# An antibody Fv against a plasmid recombination protein

The target is a plasmid recombination protein from Burkholderiaceae, possibly a single domain of it.

Target sequence (residues written without a prefix): MYAISRTKKLKDRSAITQATEHNLRLRTQRNVDSSRSHLNKILYNALDIDSTEATDFQRKLGEYYTSLGVKEKKGNVLAYEYVVTASPEFFKDKSNDFIQKWADEQVRFMEREFGTQLKFGVVHLDEKTPHMHFFAQLRINL

Starting Fv (heavy chain H: and light chain L:, each numbered sequentially): VH: QVQLQQSGPELVKPGASVKISCKASGYTFTRYHMSWVKQRPGEGPEWIGRIYPGDGGSSSTGKFKDKATLTADKSSNTAYIHLSSLTSEDSAVYFCAREGSNNPFGYWGQGTTLTVSS VL: DIQMTQSPASLSASVGEAVTITCRLSENPVHSLAWYQQKQGKSPQLLVYRVSKLKEGVPSRFSGSGSGTQFSLKINSLQPEDFGTYYCQHAFLFPETFGGGTKLEIK

Predicted complex (target, then binder):
Amino acid sequence: MYAISRTKKLKDRSAITQATEHNLRLRTQRNVDSSRSHLNKILYNALDIDSTEATDFQRKLGEYYTSLGVKEKKGNVLAYEYVVTASPEFFKDKSNDFIQKWADEQVRFMEREFGTQLKFGVVHLDEKTPHMHFFAQLRINL
Amino acid sequence: QVQLQQSGPELVKPGASVKISCKASGYTFTRYHMSWVKQRPGEGPEWIGRIYPGDGGSSSTGKFKDKATLTADKSSNTAYIHLSSLTSEDSAVYFCAREGSNNPFGYWGQGTTLTVSS
Amino acid sequence: DIQMTQSPASLSASVGEAVTITCRLSENPVHSLAWYQQKQGKSPQLLVYRVSKLKEGVPSRFSGSGSGTQFSLKINSLQPEDFGTYYCQHAFLFPETFGGGTKLEIK
């Protein structure tokens, strides 16, 4: 059981940095149970992002676009953030192993769906309901 | 400059318990998972489980759930594995290894040899 | 659990030769595949992660490749310091698993 529950357009490097800080728990956040931080895990990292550096994703994505000859334009979408989850009932009374396997299957789904556009994926288990965040680049048609 | 220093070799009798330490330096101990790996002579490495020192939470495989307990002491930057009800099958080298942000096990301790002998 | 099979189990080669070590998995690790070198009496050392990315400081004669369920480590122009045992590992699916190893001996 899996569904994309949200899609967010990230239109500048500051927005990517803010999303990165949130997704990597680099600042204090409400509704996060810090006693469960051991359950969060990066499951996909195509750009070799340093998870301790809030600006690393936006910087490496920019370097990637430059290597392809793509110019960033003000107001254009630079990346998409996808939130993937399931119903609270799906997760009720499930082990950490079960939830980890569910997360692995979401990475497989996202990799099949987005291919090389998929750049990053993390599972969050320190909130009320398990969910995942994925970052994908804009599709580049040459 | 990332260093993981493990405690020295152990010789113990069957049925005993042992606690192996892994002292970390050169990085923020609470921000990275620490894994433990078992390797018997002539065999490949076997992953036991991991701990997150930031909150002390751990997970381990079913094979090791009742054998190994993983803990961490944030004040001393030290991770521990406690092995109980030892048998000869527990004789092995035990490694700690830090999971990196970009790589699985980029830094390893030197290993601790455990010999369980009657 | 993902089953991993390394081949060959052992290999002898001369300095200057190229060698290839193979790892086959029962499931696709979605790029979460690593290679380690282990010297006698030492801990494993990471060489390659995410299939093909070299850890900093690893000589360029090492290269990783593969997709799906089959992956390879290649060593071009083998050097005396390259002998030892090599392990593949998936770090994606729980539980993390290592291959059985390939012992590389230099003739």

Every structure and outcome here is a computer prediction of the interface, and none is a laboratory measurement.

## Variant 1

The starting design is the reference until a variant improves on it. What happens when H:Gly54 in CDR-H2 is mutated to Arg?

Prediction: Binding is weaker. Arginine adds a long, positively charged side chain where there was none, but neither design settles into a reliable position on the target, so contacts cannot explain the loss. The mutation is dropped.

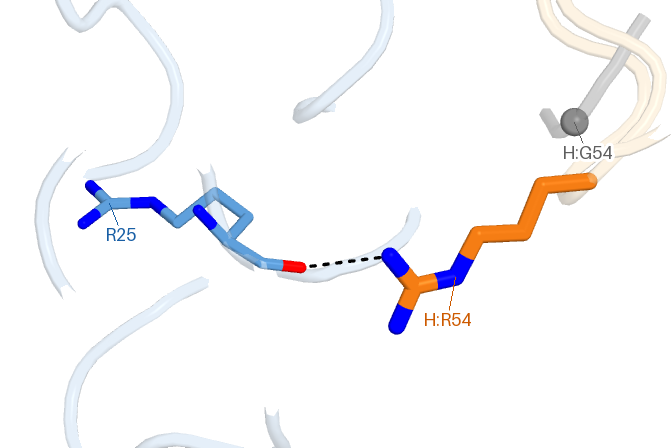
H:Gly54 to Arg is shown with target Arg25; in the close-ups, the old side chain is gray, the new one orange and the target's residues blue. Dashes in these pictures mark polar contacts in a single prediction; the text goes by what most predictions agree on, which may be fewer bonds.

## Variant 2

How does the Fv respond to L:Tyr49 to Asn in the framework, together with L:Phe94 to Tyr in CDR-L3?

Prediction: The pair brings a predicted loss. One mutation replaces a ring with a small amide, and the other adds a hydroxyl to a ring. Docking remains uncertain, and neither can be singled out as the cause.

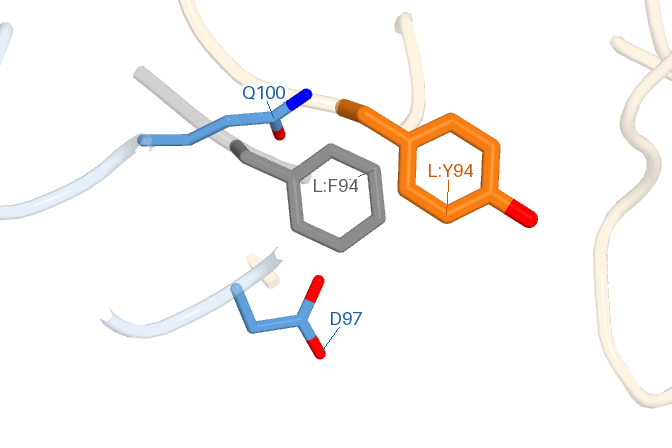
L:Phe94 to Tyr is shown with target Asp97 and Gln100.

## Variant 3

What follows from H:Tyr52 to Trp in CDR-H2 and L:Leu93 to Asn in CDR-L3?

Prediction: Predicted binding weakens. The heavy chain gets a larger ring and the light chain trades a hydrophobic side chain for a polar one, but there are no dependable contacts to compare.

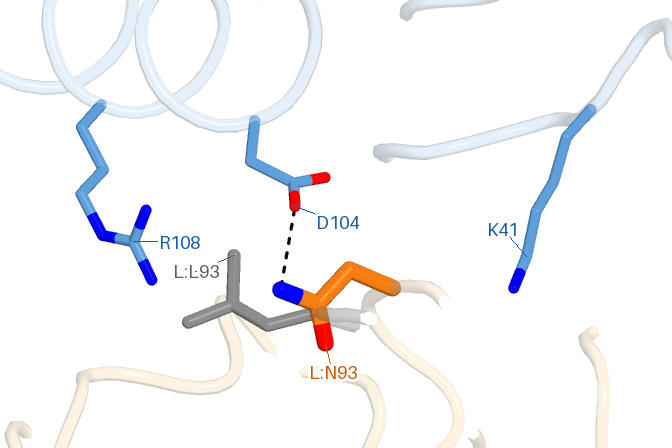
L:Leu93 to Asn is shown with target Lys41, Asp104 and Arg108.

## Variant 4

What is the effect of H:Asn102 to Phe in CDR-H3, combined with L:Phe92 to Leu in CDR-L3?

Prediction: This is a predicted loss. An aromatic ring arrives in one loop and leaves the other, while the placement of the Fv stays unresolved. The starting design remains the reference.

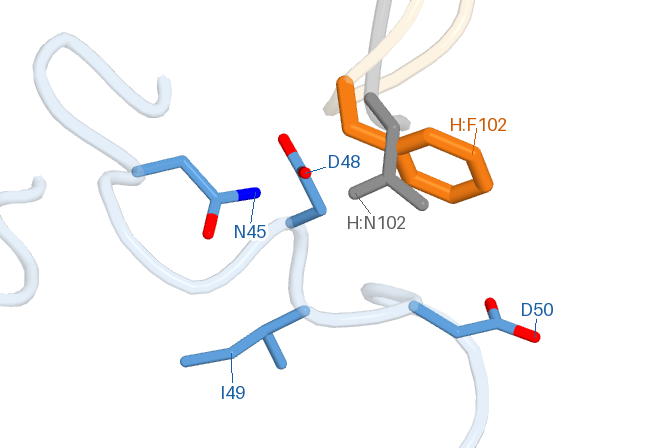
H:Asn102 to Phe is shown with target Asn45, Asp48, Ile49 and Asp50.

## Variant 5

Suppose H:Arg31 in CDR-H1 becomes Met and H:Asp55 in CDR-H2 becomes Tyr. How does binding change?

Prediction: The variant is expected to bind more weakly. Both mutations exchange a charge for a more hydrophobic side chain. With no trustworthy model of either complex, the reason for the loss is open.

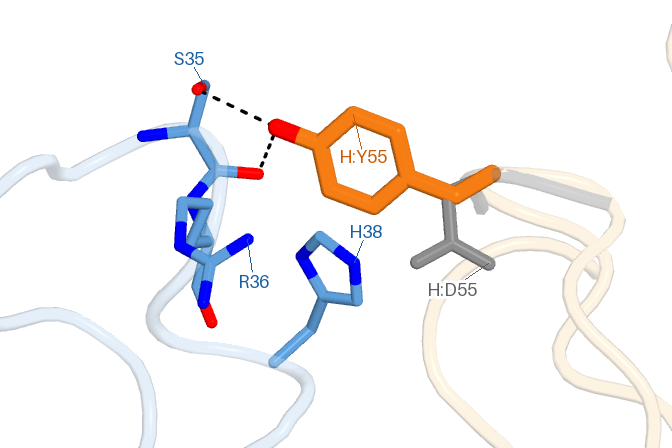
H:Asp55 to Tyr is shown with target Ser35, Arg36 and His38, with the old binder laid onto the new pose.

## Variant 6

How do two CDR-L1 mutations, L:Val30 to Thr and L:Ser32 to Phe, affect the design?

Prediction: Together they give weaker predicted binding. Threonine keeps valine's branched shape and adds polarity, whereas phenylalanine is far bulkier than serine. The complex is still too uncertain to separate their effects.

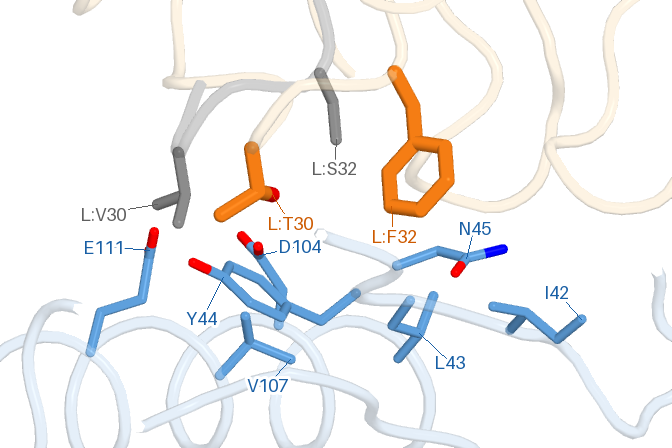
L:Val30 to Thr and L:Ser32 to Phe are shown with target Ile42 through Asn45, Asp104, Val107 and Glu111.

## Variant 7

What comes of H:Tyr52 to Asn in CDR-H2, paired with L:Phe94 to Asn in CDR-L3?

Prediction: The result is a predicted loss. Small amides offer less surface to bury than aromatic rings, but no credible interface is available to test that explanation. The reference is unchanged.

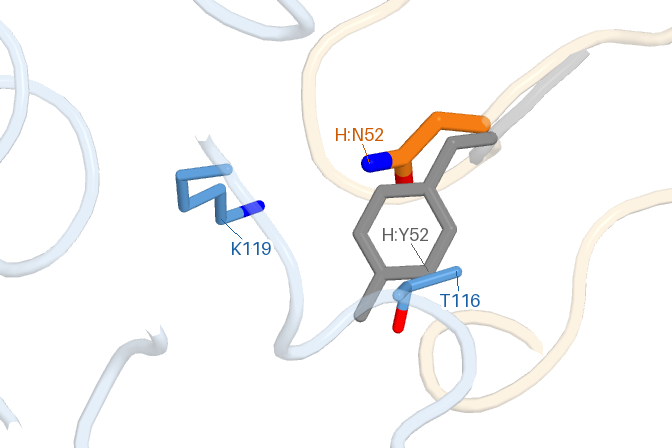
H:Tyr52 to Asn is shown with target Thr116 and Lys119, with the old binder superimposed on the new pose.

## Variant 8

What happens with L:Pro29 to Phe in CDR-L1 and L:Phe94 to Tyr in CDR-L3?

Prediction: Predicted binding is stronger, and this variant becomes the reference. The Fv now takes a defined position against a target helix. L:Phe29 rests on Gln100 and Asp104, and the backbone of L:Tyr94 forms a hydrogen bond with Gln100.

A phenyl ring can cover the nonpolar portions of such polar side chains, and removing proline may also let the loop adjust. L:Tyr94 was part of the loss in variant 2, but with a different partner, so neither mutation can take sole credit.

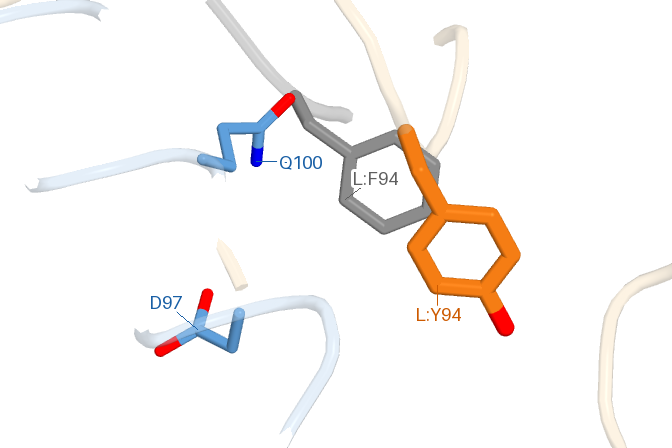
L:Phe94 to Tyr is shown beside target Asp97 and Gln100.

## Variant 9

Starting from this reference, what do H:Ser58 to Pro in CDR-H2 and L:Tyr94 to Leu in CDR-L3 do?

Prediction: They cause a large predicted loss and are discarded. In the reference, H:Ser58 only grazes His38, while L:Tyr94 has its backbone bond to Gln100. The variant no longer docks reliably.

Leucine could in principle make the same backbone bond, so the ring may matter for holding the loop in place. Equally, proline may distort CDR-H2.

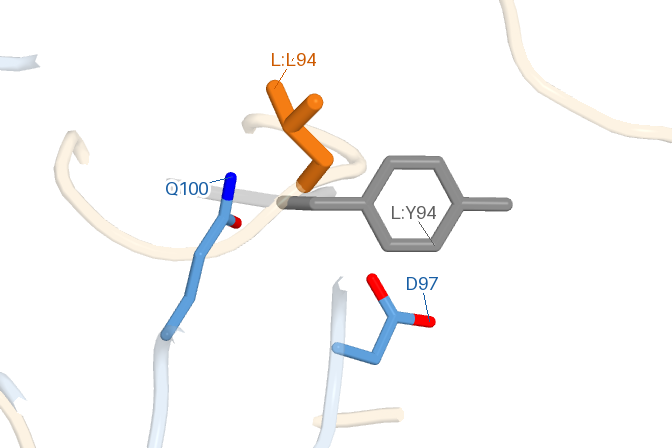
L:Tyr94 to Leu is shown with target Asp97 and Gln100.

## Variant 10

How does L:Asn28 to Thr in CDR-L1 compare with the reference?

Prediction: Predicted binding is essentially unchanged. L:Asn28 hydrogen-bonds to Arg108 through both backbone and side chain, and threonine keeps only the backbone bond. Elsewhere, the backbone of H:Ser101 loses its bond to Asn45.

The asparagine side chain therefore seems to add little, perhaps because water can readily take its place. The reference keeps L:Asn28.

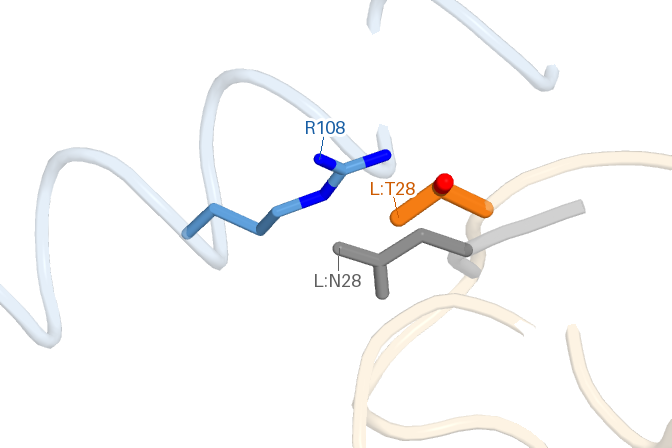
L:Asn28 to Thr is shown with target Arg108.

## Variant 11

What does H:Gly54 to Arg in CDR-H2 do in the current reference?

Prediction: It gives a predicted gain and is carried forward. Glycine has no persistent contact with the target, whereas arginine donates a hydrogen bond to the backbone of Arg25, in a loop. Its long side chain is well suited to reaching a carbonyl oxygen.

Other contacts shift too. H:Asp55 moves from Ser35 to Ser34 and gives up its bonds to the backbone of Ser37 and His38. The backbone of H:Ser58 gains a bond to His38, and H:Tyr32 gains one to Thr52. The same mutation was a loss in variant 1, which suggests that it helps only once the light chain has positioned the Fv.

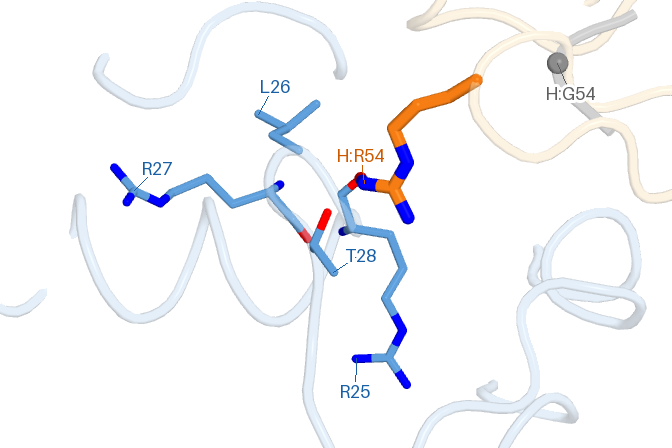
H:Gly54 to Arg is shown with target Arg25, Leu26, Arg27 and Thr28.

## Variant 12

What results from H:Tyr32 to Ser in CDR-H1, along with L:Val30 to Thr in CDR-L1?

Prediction: Binding is predicted to be stronger, and both mutations enter the reference. H:Tyr32 lies against Thr52 and hydrogen-bonds to it, while the smaller serine makes only glancing contact. L:Thr30 preserves valine's backbone bond to Asp104 and its packing against Val107 and Arg108. H:Arg54 gains a hydrogen bond to Thr28.

The contacts at the mutated positions do not explain the gain. Removing the ring may let the heavy chain settle closer, or threonine may better suit its partly charged surroundings. L:Thr30 also appears in the loss of variant 6, so its own contribution is uncertain.

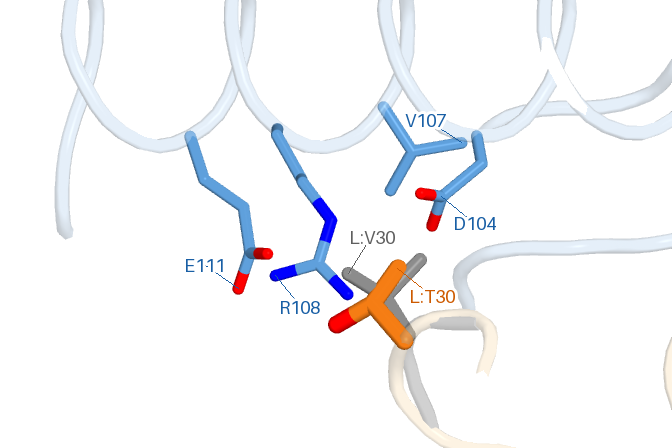
L:Val30 to Thr is shown with target Asp104, Val107, Arg108 and Glu111.

## Variant 13

What is the outcome of H:Ile51 to Met in CDR-H2 and H:Ser101 to Tyr in CDR-H3?

Prediction: Predicted binding is much weaker, so the reference stands. Position H:51 loses only a faint contact with His38. H:Ser101 fits against Ser51, bonds to the backbone of Ile49 and Ser51, and uses its own backbone to bond to Asn45. Tyrosine instead lies along the strand from Ile42 to Asn45 and bonds to the backbone of Leu43.

New contacts appear at H:Asn102, L:His31 and L:Arg50. However, H:Arg50 leaves His38, H:Tyr52 loses its bond to Arg25, and H:Arg54 loses its bond to Thr28. The ring may be too large for serine's niche and so displace CDR-H2, although the methionine could also be responsible.

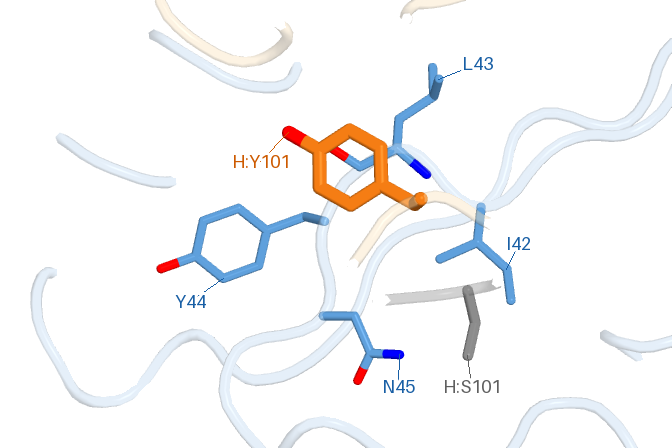
H:Ser101 to Tyr is shown with target Ile42, Leu43, Tyr44 and Asn45, with the old binder overlaid on the new pose.

## Variant 14

How does the design fare with H:Arg54 to Glu in CDR-H2 and L:Leu93 to Ile in CDR-L3?

Prediction: A large predicted loss follows, and neither mutation is kept. In the reference, H:Arg54 bonds to Thr28 and the backbone of Arg25 while leaning on Arg27. L:Leu93 nestles among Lys41, Gln100 and Leu125, with a backbone bond to Gln100. The variant has no dependable placement.

Glutamate might seem a good match for an arginine-bearing loop, but it cannot donate a hydrogen bond to a carbonyl. Isoleucine branches closer to the backbone than leucine and may fit poorly. Either could account for the loss.

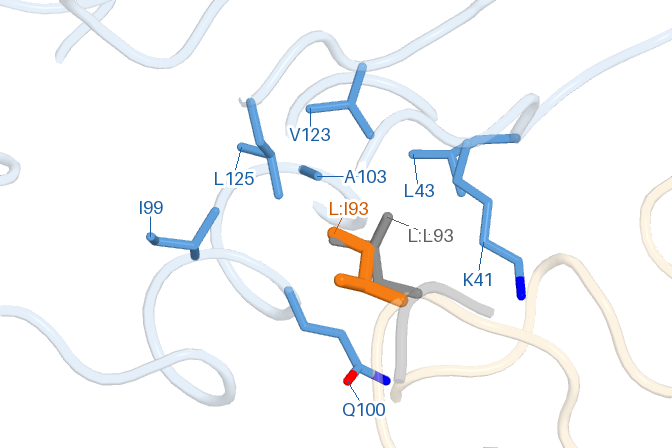
L:Leu93 to Ile is shown with target Lys41, Leu43, Ile99, Gln100, Ala103, Val123 and Leu125.

## Variant 15

What changes when L:Phe29 in CDR-L1 is mutated to Tyr?

Prediction: Predicted binding is weaker, and phenylalanine stays. Both rings lie against Gln100, Lys101 and Asp104, and the added hydroxyl finds no hydrogen-bond partner on the target. H:Arg54 loses its bond to Thr28, and L:Leu93 loses contact with Lys41.

L:Glu27 does move away from the like-charged Asp97, but this apparently fails to compensate. The hydroxyl may nudge the Fv enough to loosen contacts elsewhere.

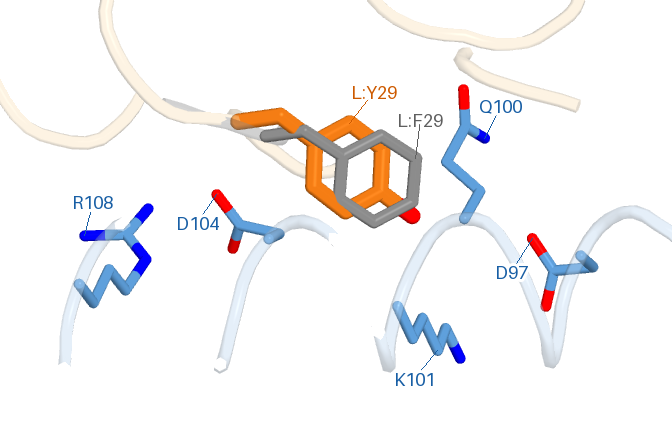
L:Phe29 to Tyr is shown with target Asp97, Gln100, Lys101, Asp104 and Arg108.

## The best design

Variant 12 is the best overall, with a confidently modelled interface and far stronger predicted binding than the start. It carries H:Tyr32 to Ser, H:Gly54 to Arg, L:Pro29 to Phe, L:Val30 to Thr and L:Phe94 to Tyr.

Final sequences: VH: QVQLQQSGPELVKPGASVKISCKASGYTFTRSHMSWVKQRPGEGPEWIGRIYPRDGGSSSTGKFKDKATLTADKSSNTAYIHLSSLTSEDSAVYFCAREGSNNPFGYWGQGTTLTVSS VL: DIQMTQSPASLSASVGEAVTITCRLSENFTHSLAWYQQKQGKSPQLLVYRVSKLKEGVPSRFSGSGSGTQFSLKINSLQPEDFGTYYCQHAFLYPETFGGGTKLEIK

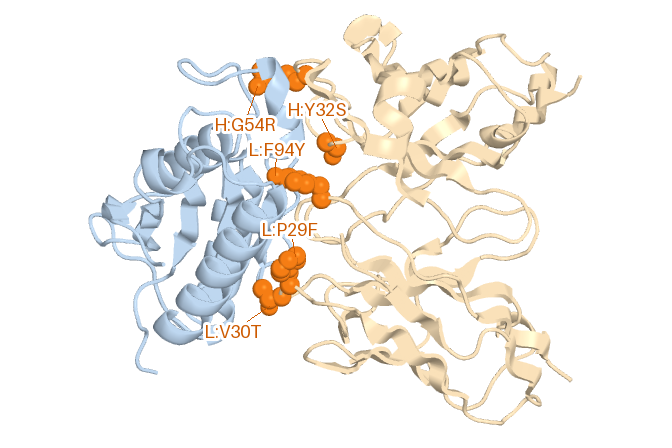
The whole final complex shows the target in pale blue, the binder in pale orange and the side chains that differ from the start as orange spheres.

## What the target wants from a binder

Along the helix from Asn96 to Glu111, the predictions favor nonpolar and aromatic side chains supported by backbone hydrogen bonds. L:Phe29, L:Phe92, L:Leu93 and L:Tyr94 gather around Gln100. L:Thr30 covers Val107 and Arg108, and L:His31 bonds to Glu111.

For the loop from Arg25 to Thr28, they favor a long hydrogen-bond donor at H:54, alongside H:Tyr52. His38 is surrounded by H:His33 and CDR-H2. Small polar residues, H:Ser101 and H:Asn102, suit Asn45 and the loop after it. Charges are paired in the model too: H:Glu99 and L:Glu96 form salt bridges with Lys41, and L:Arg50 forms one with Asp48.

The predictions disfavor a hydroxyl on the L:29 ring. They also warn against the combinations that bring bulk to H:101, a negative charge to H:54, isoleucine to L:93, proline to H:58 or leucine to L:94, though none of these is tested alone. Above all, they favor side chains that let both chains keep their contacts at once.